Biochemist: The target is a DUF4065 domain-containing protein from Mycobacteriales: MASVHDVAAYLVDKFGVLGTMKLEKLAYYSQAWWVARNSVPLFPEHLEAWRMGPVCPELYVCHRRQNFVDSWAWGDVDALTSVEKQHIDAIADVYGAYSGFRLGDMTHQERPWNIAMAKGQNSTIEIEDMRSFFRERDTAGA

The starting design is a 63-residue minibinder: MDLEKIIKKIKKLNKEEAIKYYSTLHAILMAPNGFKNDEEMETVKKGLKFIASRFGLEYLLKQ

Backbone model:
């Protein structure tokens, strides 16, 4: 199973320089769509509903107080399979043109963040809520 | 705390100081439990946009 750090390393390498808010949201969407399509998580680290959208605390502690990162020393892109890389590439194609601010606003309109936020700030975003919502979105687009 | 105070502070900054203040506001925005309500969050967002526009740092907002 990949680590969220391997996903982050891949994203930062792909973009070269990546805003830390955007990094967090792309990691979230990578997990959410992966679990919707594969019924298992892409990475084991949990996500939380913060005021500006989903955040992975394991990532946050490594980039706090930074606006941008240009490398991610805690992850290894070679730990990802070709299928996982293709998935992350597709996420970047769909969401990568949006700013971290815009992506945060998008998550505010979606059930997984709202369900967790209703339990209190920084509450865990449940894997099943991501699976359910994004599976619906995937089949509705068909 | 309020937008007028933030704007007055930004107007007194040079570019180097403005980049540092942008980083401070961004860190507040990204922190856990950084805001009591959405109004405070939006005030900080508006401050970031004002710094970016005033100092030609709009590329920071697109990341």
């Amino acid at each position: 199973m990949a680590s969220v750090h391997d996903v982050a390393a891949y994203l930062v390498d792909k973009f070269g320089v990546l805003g830390t808010m955007k990094l967090e949201k792309l990691a979230y969407y990578s997990q959410a769509w992966w679990v919707a399509r594969n019924s298992v998580p892409l990475f084991p680290e949990h996500l939380e509903a913060w005021r500006m959208g989903p955040v992975c605390p394991e990532l946050y502690v490594c980039h706090r107080r930074q606006n941008f990162v240009d490398s991610w020393a805690w992850g290894d892109v070679d730990a990802l399979t070709s299928v996982e890389k293709q998935h992350i590439d597709a996420i970047a194609d769909v969401y990568g043109a949006y700013s971290g601010f815009r992506l945060g606003d998008m998550t505010h309109q979606e059930r997984p963040w709202n369900i967790a936020m209703a339990k209190g700030q920084n509450s865990t975003i449940e894997i099943e809520d991501m699976r359910s919502f994004f599976r619906e979105r995937d089949t509705a687009g068909a | 705390m309020d937008l007028e105070k933030i704007i007055k502070k930004i107007k007194k900054l040079n570019k180097e100081e403005a980049i540092k203040y942008y980083s401070t506001l961004h860190a507040i925005l990204m922190a856990p439990n950084g805001f009591k309500n959405d109004e405070e969050m939006e005030t900080v967002k508006k401050g970031l946009k004002f710094i970016a526009s005033r100092f030609g740092l709009e590329y920071l907002l697109k990341q």

How does it sit?

Structural biologist: Binder helices 2 and 3 cover the target's Met21, Met52 and Phe101. The loop between them reaches target Trp50, Arg51, Tyr60 and Asn122, while the binder's C-terminal end rests on target Phe68. All structures and binding effects here are predictions, and none of these binders has been made or tested.

Biochemist: The first round is L29Y, in helix 2, where leucine lies against target Met52 and Phe101. What happens?

Structural biologist: Predicted affinity increases, and this becomes the parent sequence. Tyrosine keeps both contacts and adds target Met21, so the ring probably fills this hydrophobic patch better.

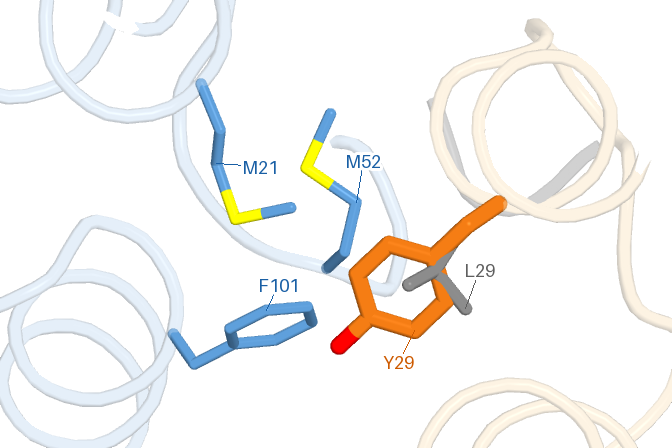
L29Y beside target Met21, Met52 and Phe101, with the old side chain gray, the new one orange and target residues blue. In every panel, a dashed line is a polar contact in that particular model; the text goes by what most predictions agree on, which may be fewer bonds.

Biochemist: And F35V, in the loop? The phenylalanine's backbone now hydrogen-bonds to target Gln121.

Structural biologist: It is predicted to be beneficial and is carried forward. Valine only grazes target Arg51 and Gln121, but binder Pro32 gains a backbone hydrogen bond to Gln121. A compact, nonpolar side chain may help the loop settle.

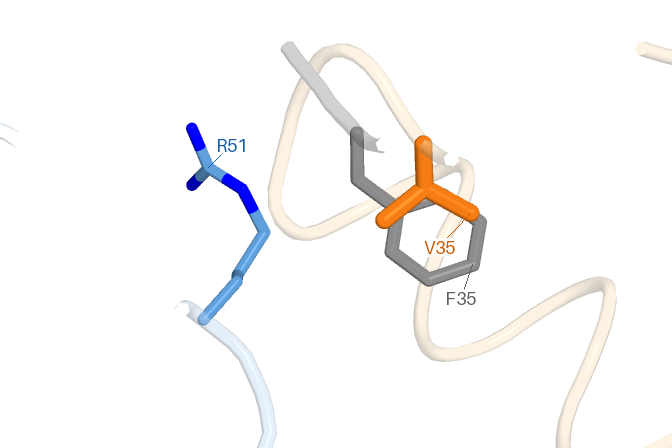
F35V near target Arg51.

Biochemist: What about V35W, at that lightly touching valine?

Structural biologist: Computed binding goes down sharply, so valine stays. Tryptophan leans on target Arg51, but hydrogen bonds vanish from binder Asn33 to target Gln121 and Asn122, and from binder Lys36 to Arg51. The bulk probably displaces the loop.

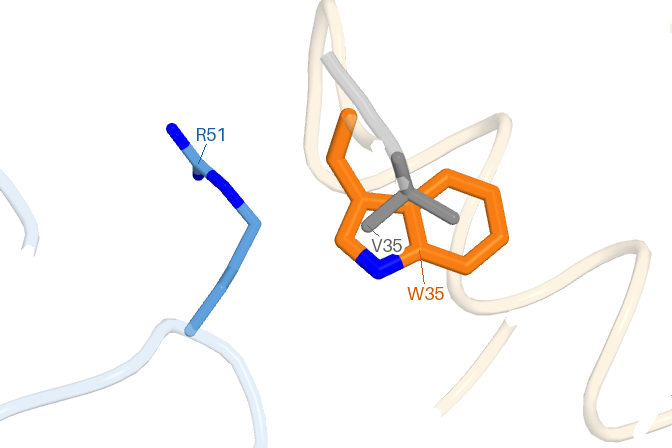
V35W near target Arg51.

Biochemist: In helix 3, Met41 contacts target Arg51, Met52 and His108. How does M41E fare?

Structural biologist: It is expected to reduce affinity and is dropped. Glutamate forms a salt bridge with Arg51, which apparently cannot repay the lost nonpolar packing.

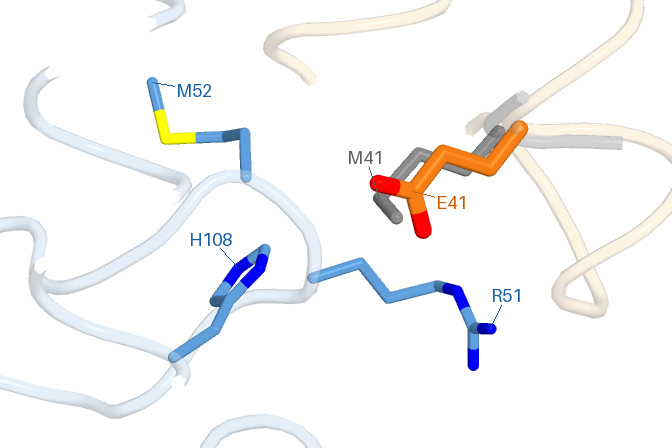
M41E with target Arg51, Met52 and His108.

Biochemist: Loop residue Ala31 just brushes target Trp50 and Tyr60. What does A31L do?

Structural biologist: Predicted affinity decreases greatly, and alanine stays. No reliable bound arrangement emerges, so a lack of room for leucine is only a guess.

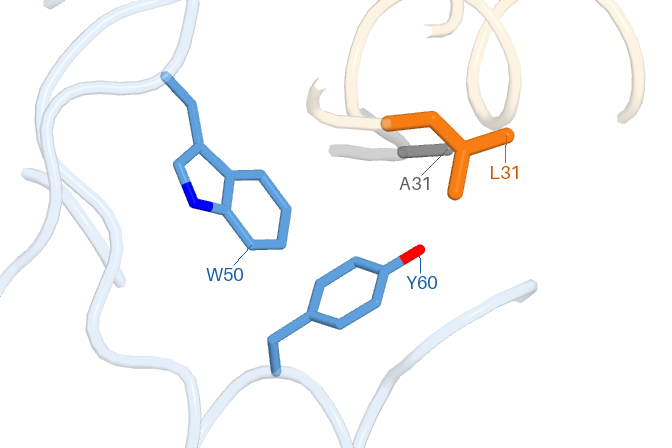
A31L beside target Trp50 and Tyr60.

Biochemist: How about V35N, at the valine skimming target Arg51 and Gln121?

Structural biologist: That variant is predicted to bind far more weakly and is set aside. Its backbone hydrogen-bonds to Arg51, but binder Asn33 again loses its bonds to target Gln121 and Asn122. Small size seems insufficient; valine's branched, nonpolar shape may matter too.

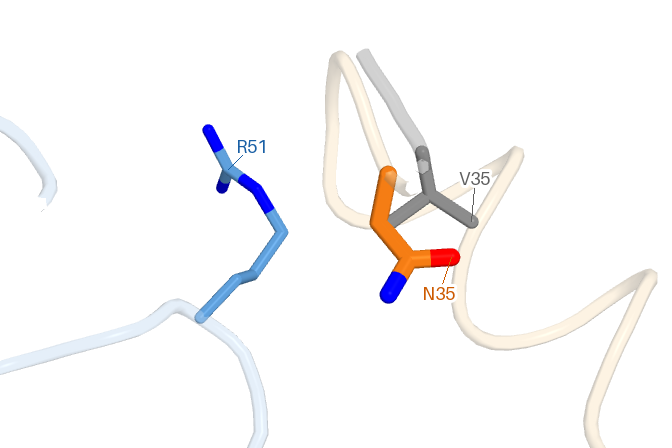
V35N near target Arg51.

Biochemist: Next is Y29W/M41W. Tyr29 touches target Met21, Met52 and Phe101, and Met41 touches target Arg51, Met52 and His108.

Structural biologist: The pair is predicted to be strongly deleterious, leaving the parent sequence unchanged. Trp29 keeps the same partners, Trp41 loses His108, and the loop's hydrogen bonds to target Asn122 and Arg51 break. Crowding is plausible, though neither replacement can be singled out.

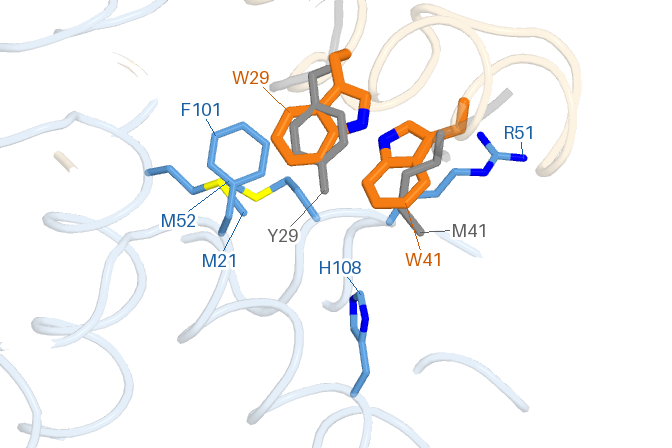
Y29W/M41W with target Met21, Arg51, Met52, Phe101 and His108.

Biochemist: His26, in helix 2, lies against target Asn67 and hydrogen-bonds to it. What comes of H26L?

Structural biologist: It is predicted to be neutral, and histidine stays. Leucine gives up the hydrogen bond but contacts both Asn67 and target Phe101, perhaps an even trade.

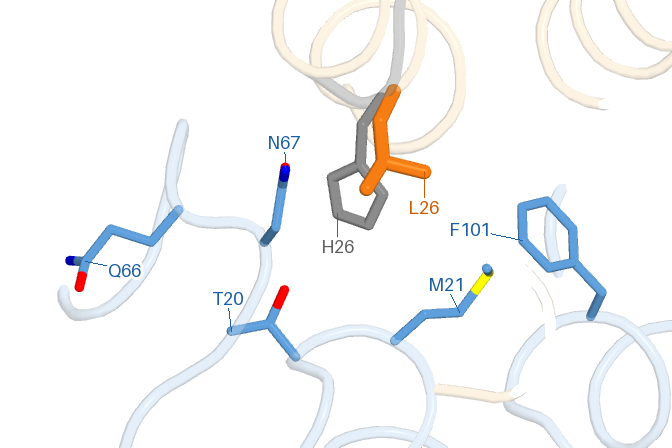
H26L with target Thr20, Met21, Gln66, Asn67 and Phe101.

Biochemist: And K45R/L48M, in helix 3? Both original residues rest on target Phe101, and the lysine forms a salt bridge with target Asp105.

Structural biologist: Together they are expected to enhance affinity, and both enter the parent sequence. Their partners are unchanged, so the contacts don't explain the gain. Arginine's broad charged group or methionine's flexibility might fit better, but their effects cannot be separated.

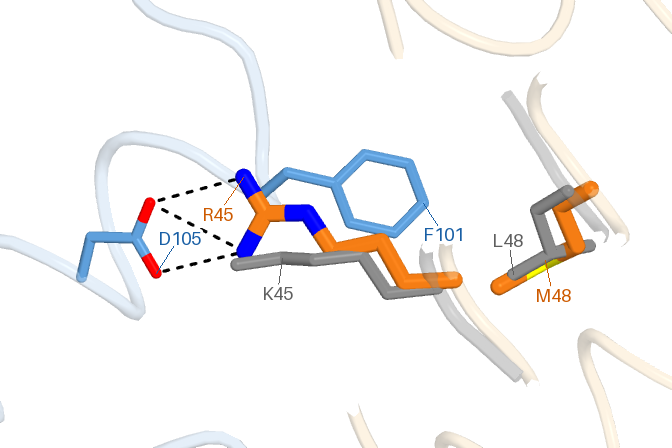
K45R/L48M with target Phe101 and Asp105.

Biochemist: What about K36R, in the loop? Lys36 hydrogen-bonds to target Arg51 through its backbone.

Structural biologist: Computed binding goes down steeply, so lysine remains. That bond survives, but binder Asn33 gains contacts with Arg51 while losing its hydrogen bond to target Gln121, and binder Pro32 loses its backbone bonds to Gln121 and Asn122. Despite the conserved charge, the loop seems to rearrange.

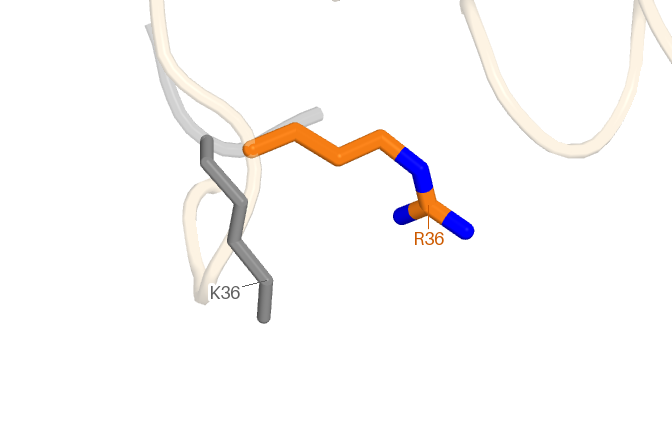
K36R, with no target residue near enough to be drawn.

Biochemist: Now Y29W/D38S. Tyr29 sits on target Met21, Met52 and Phe101, while Asp38, in helix 3, forms a salt bridge with target Arg51.

Structural biologist: Predicted affinity decreases, and neither is kept. Trp29 retains those partners, whereas serine makes no lasting contact. The missing salt bridge may be the cost, but tryptophan could contribute.

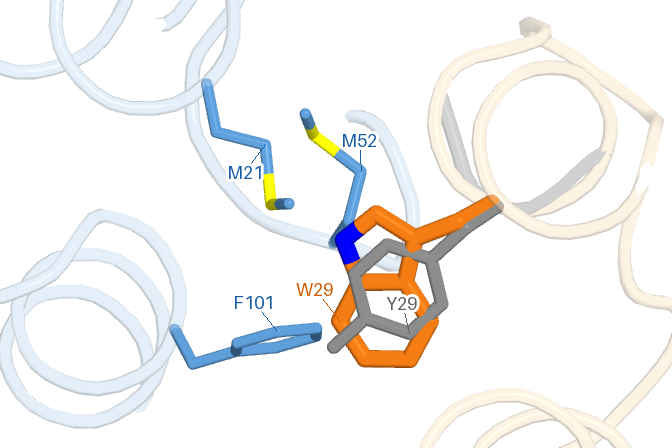
Y29W with target Met21, Met52 and Phe101.

Biochemist: And S23V/Y29W? Ser23, in helix 2, hydrogen-bonds to target Asn67, and Tyr29 covers the same hydrophobic patch.

Structural biologist: This variant is predicted to bind more weakly and is dropped. Valine cannot make that bond and only skims target Arg65 and Asn67, while Trp29 keeps tyrosine's partners. Either replacement could be responsible.

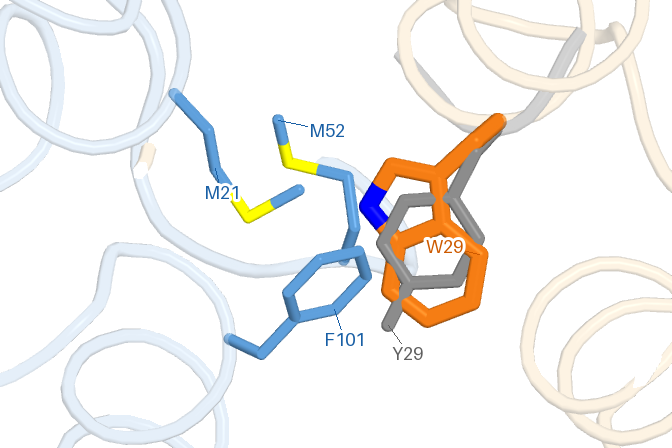
Y29W beside target Met21, Met52 and Phe101.

Biochemist: How does P32G/K36R fare? Pro32 nestles against target Trp50 and Tyr60, with backbone hydrogen bonds to target Gln121 and Asn122. Lys36 has its backbone bond to target Arg51.

Structural biologist: It is expected to reduce affinity greatly and is discarded. The model finds no dependable placement. Glycine probably loosens the loop and removes packing, but K36R alone already carries a large predicted penalty.

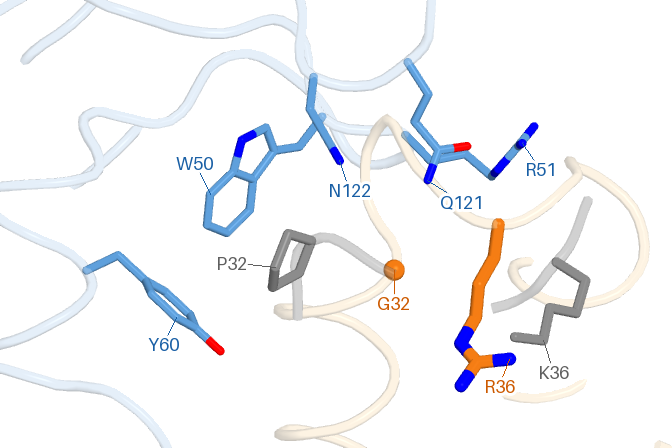
P32G/K36R laid onto the earlier design's pose, with target Trp50, Arg51, Tyr60, Gln121 and Asn122.

Biochemist: What of A31V, at the alanine lightly touching target Trp50 and Tyr60?

Structural biologist: It is predicted to be highly deleterious, so alanine stays. Valine still only brushes those rings. Some contacts appear along binder helix 2, but binder Pro32 loses target Tyr60 and its bond to Asn122. Taken with the leucine result, this suggests the loop has no room for more bulk here.

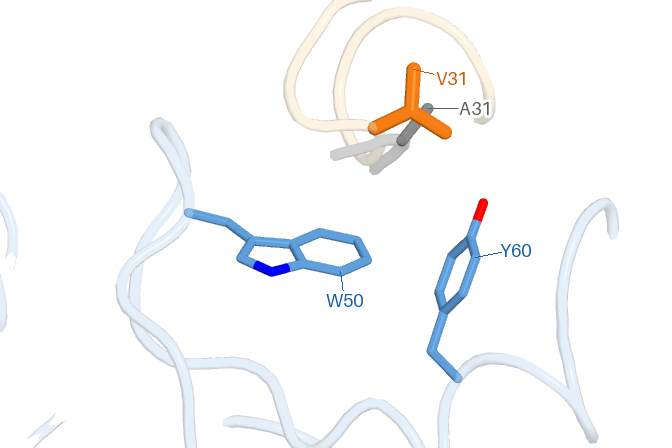
A31V beside target Trp50 and Tyr60.

Biochemist: Then Y29W/M41R? Tyr29 contacts target Met21, Met52 and Phe101, and Met41 now contacts target Arg51 and Met52.

Structural biologist: Computed binding goes down markedly, and the parent sequence stands. Trp29 keeps the same partners, while Arg41 touches Arg51 but loses Met52. Lost packing and neighboring positive charges may both hurt, though tryptophan's share is unknown.

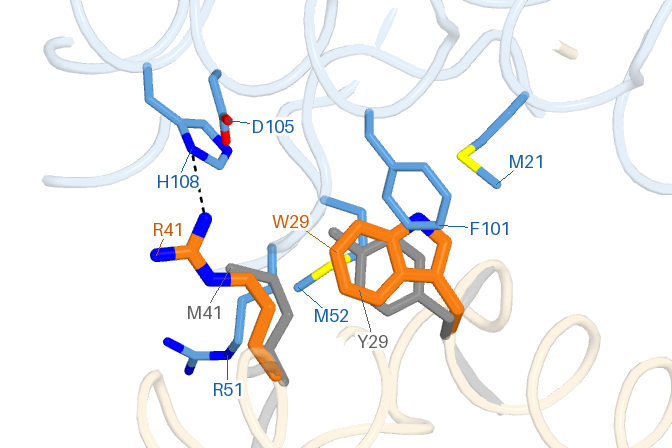
Y29W/M41R with target Met21, Arg51, Met52, Phe101, Asp105 and His108.

Biochemist: And K62R, in helix 4, where lysine grazes target Lys22 and Ser99?

Structural biologist: Predicted affinity is essentially unchanged, and lysine is retained. Arginine touches the same residues just as lightly, as might be expected at the interface's edge.

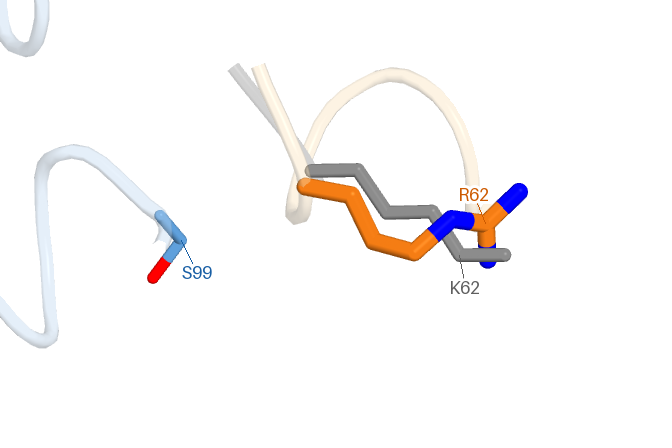
K62R near target Ser99.

Biochemist: Which design is best overall?

Structural biologist: The one carrying L29Y/F35V/K45R/L48M: MDLEKIIKKIKKLNKEEAIKYYSTLHAIYMAPNGVKNDEEMETVRKGMKFIASRFGLEYLLKQ

It is predicted to bind far more tightly than the starting design, with a confidently modelled interface.

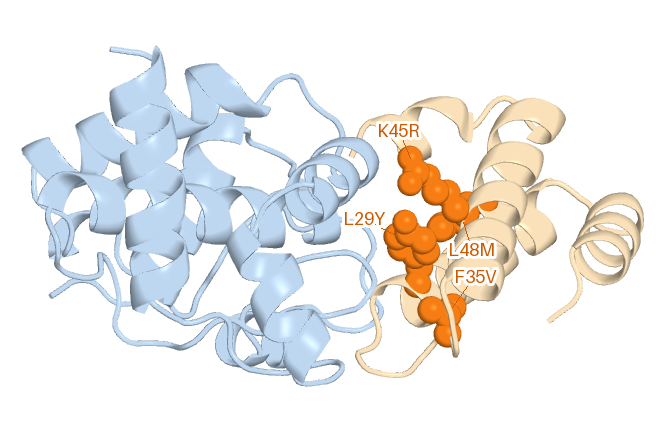
The final complex, with the target pale blue, the binder pale orange and side chains differing from the start as orange spheres.

Biochemist: So what does this target want from a binder?

Structural biologist: The predictions favor nonpolar coverage of target Met21, Met52 and Phe101, supplied by binder Tyr29, Met30, Met41 and Met48. Charge at binder position 41 is disfavored, as is every combination containing Trp29, although that replacement never appears alone.

Around this patch, the favored design pairs binder Asp38 with target Arg51, Arg45 with target Asp105, and Ser23 with target Asn67. Binder Leu60 and Gln63 rest on target Phe68. Binder position 26 accepts histidine or leucine, and 62 lysine or arginine.

The binder's loop looks especially sensitive. The predictions favor tiny Ala31, Pro32 against the target's aromatic rings, compact nonpolar Val35, and lysine over arginine at 36. Avoid extra bulk at 31 or 35, asparagine at 35, and changes that cost binder Pro32 and Asn33 their hydrogen bonds to target Gln121 and Asn122.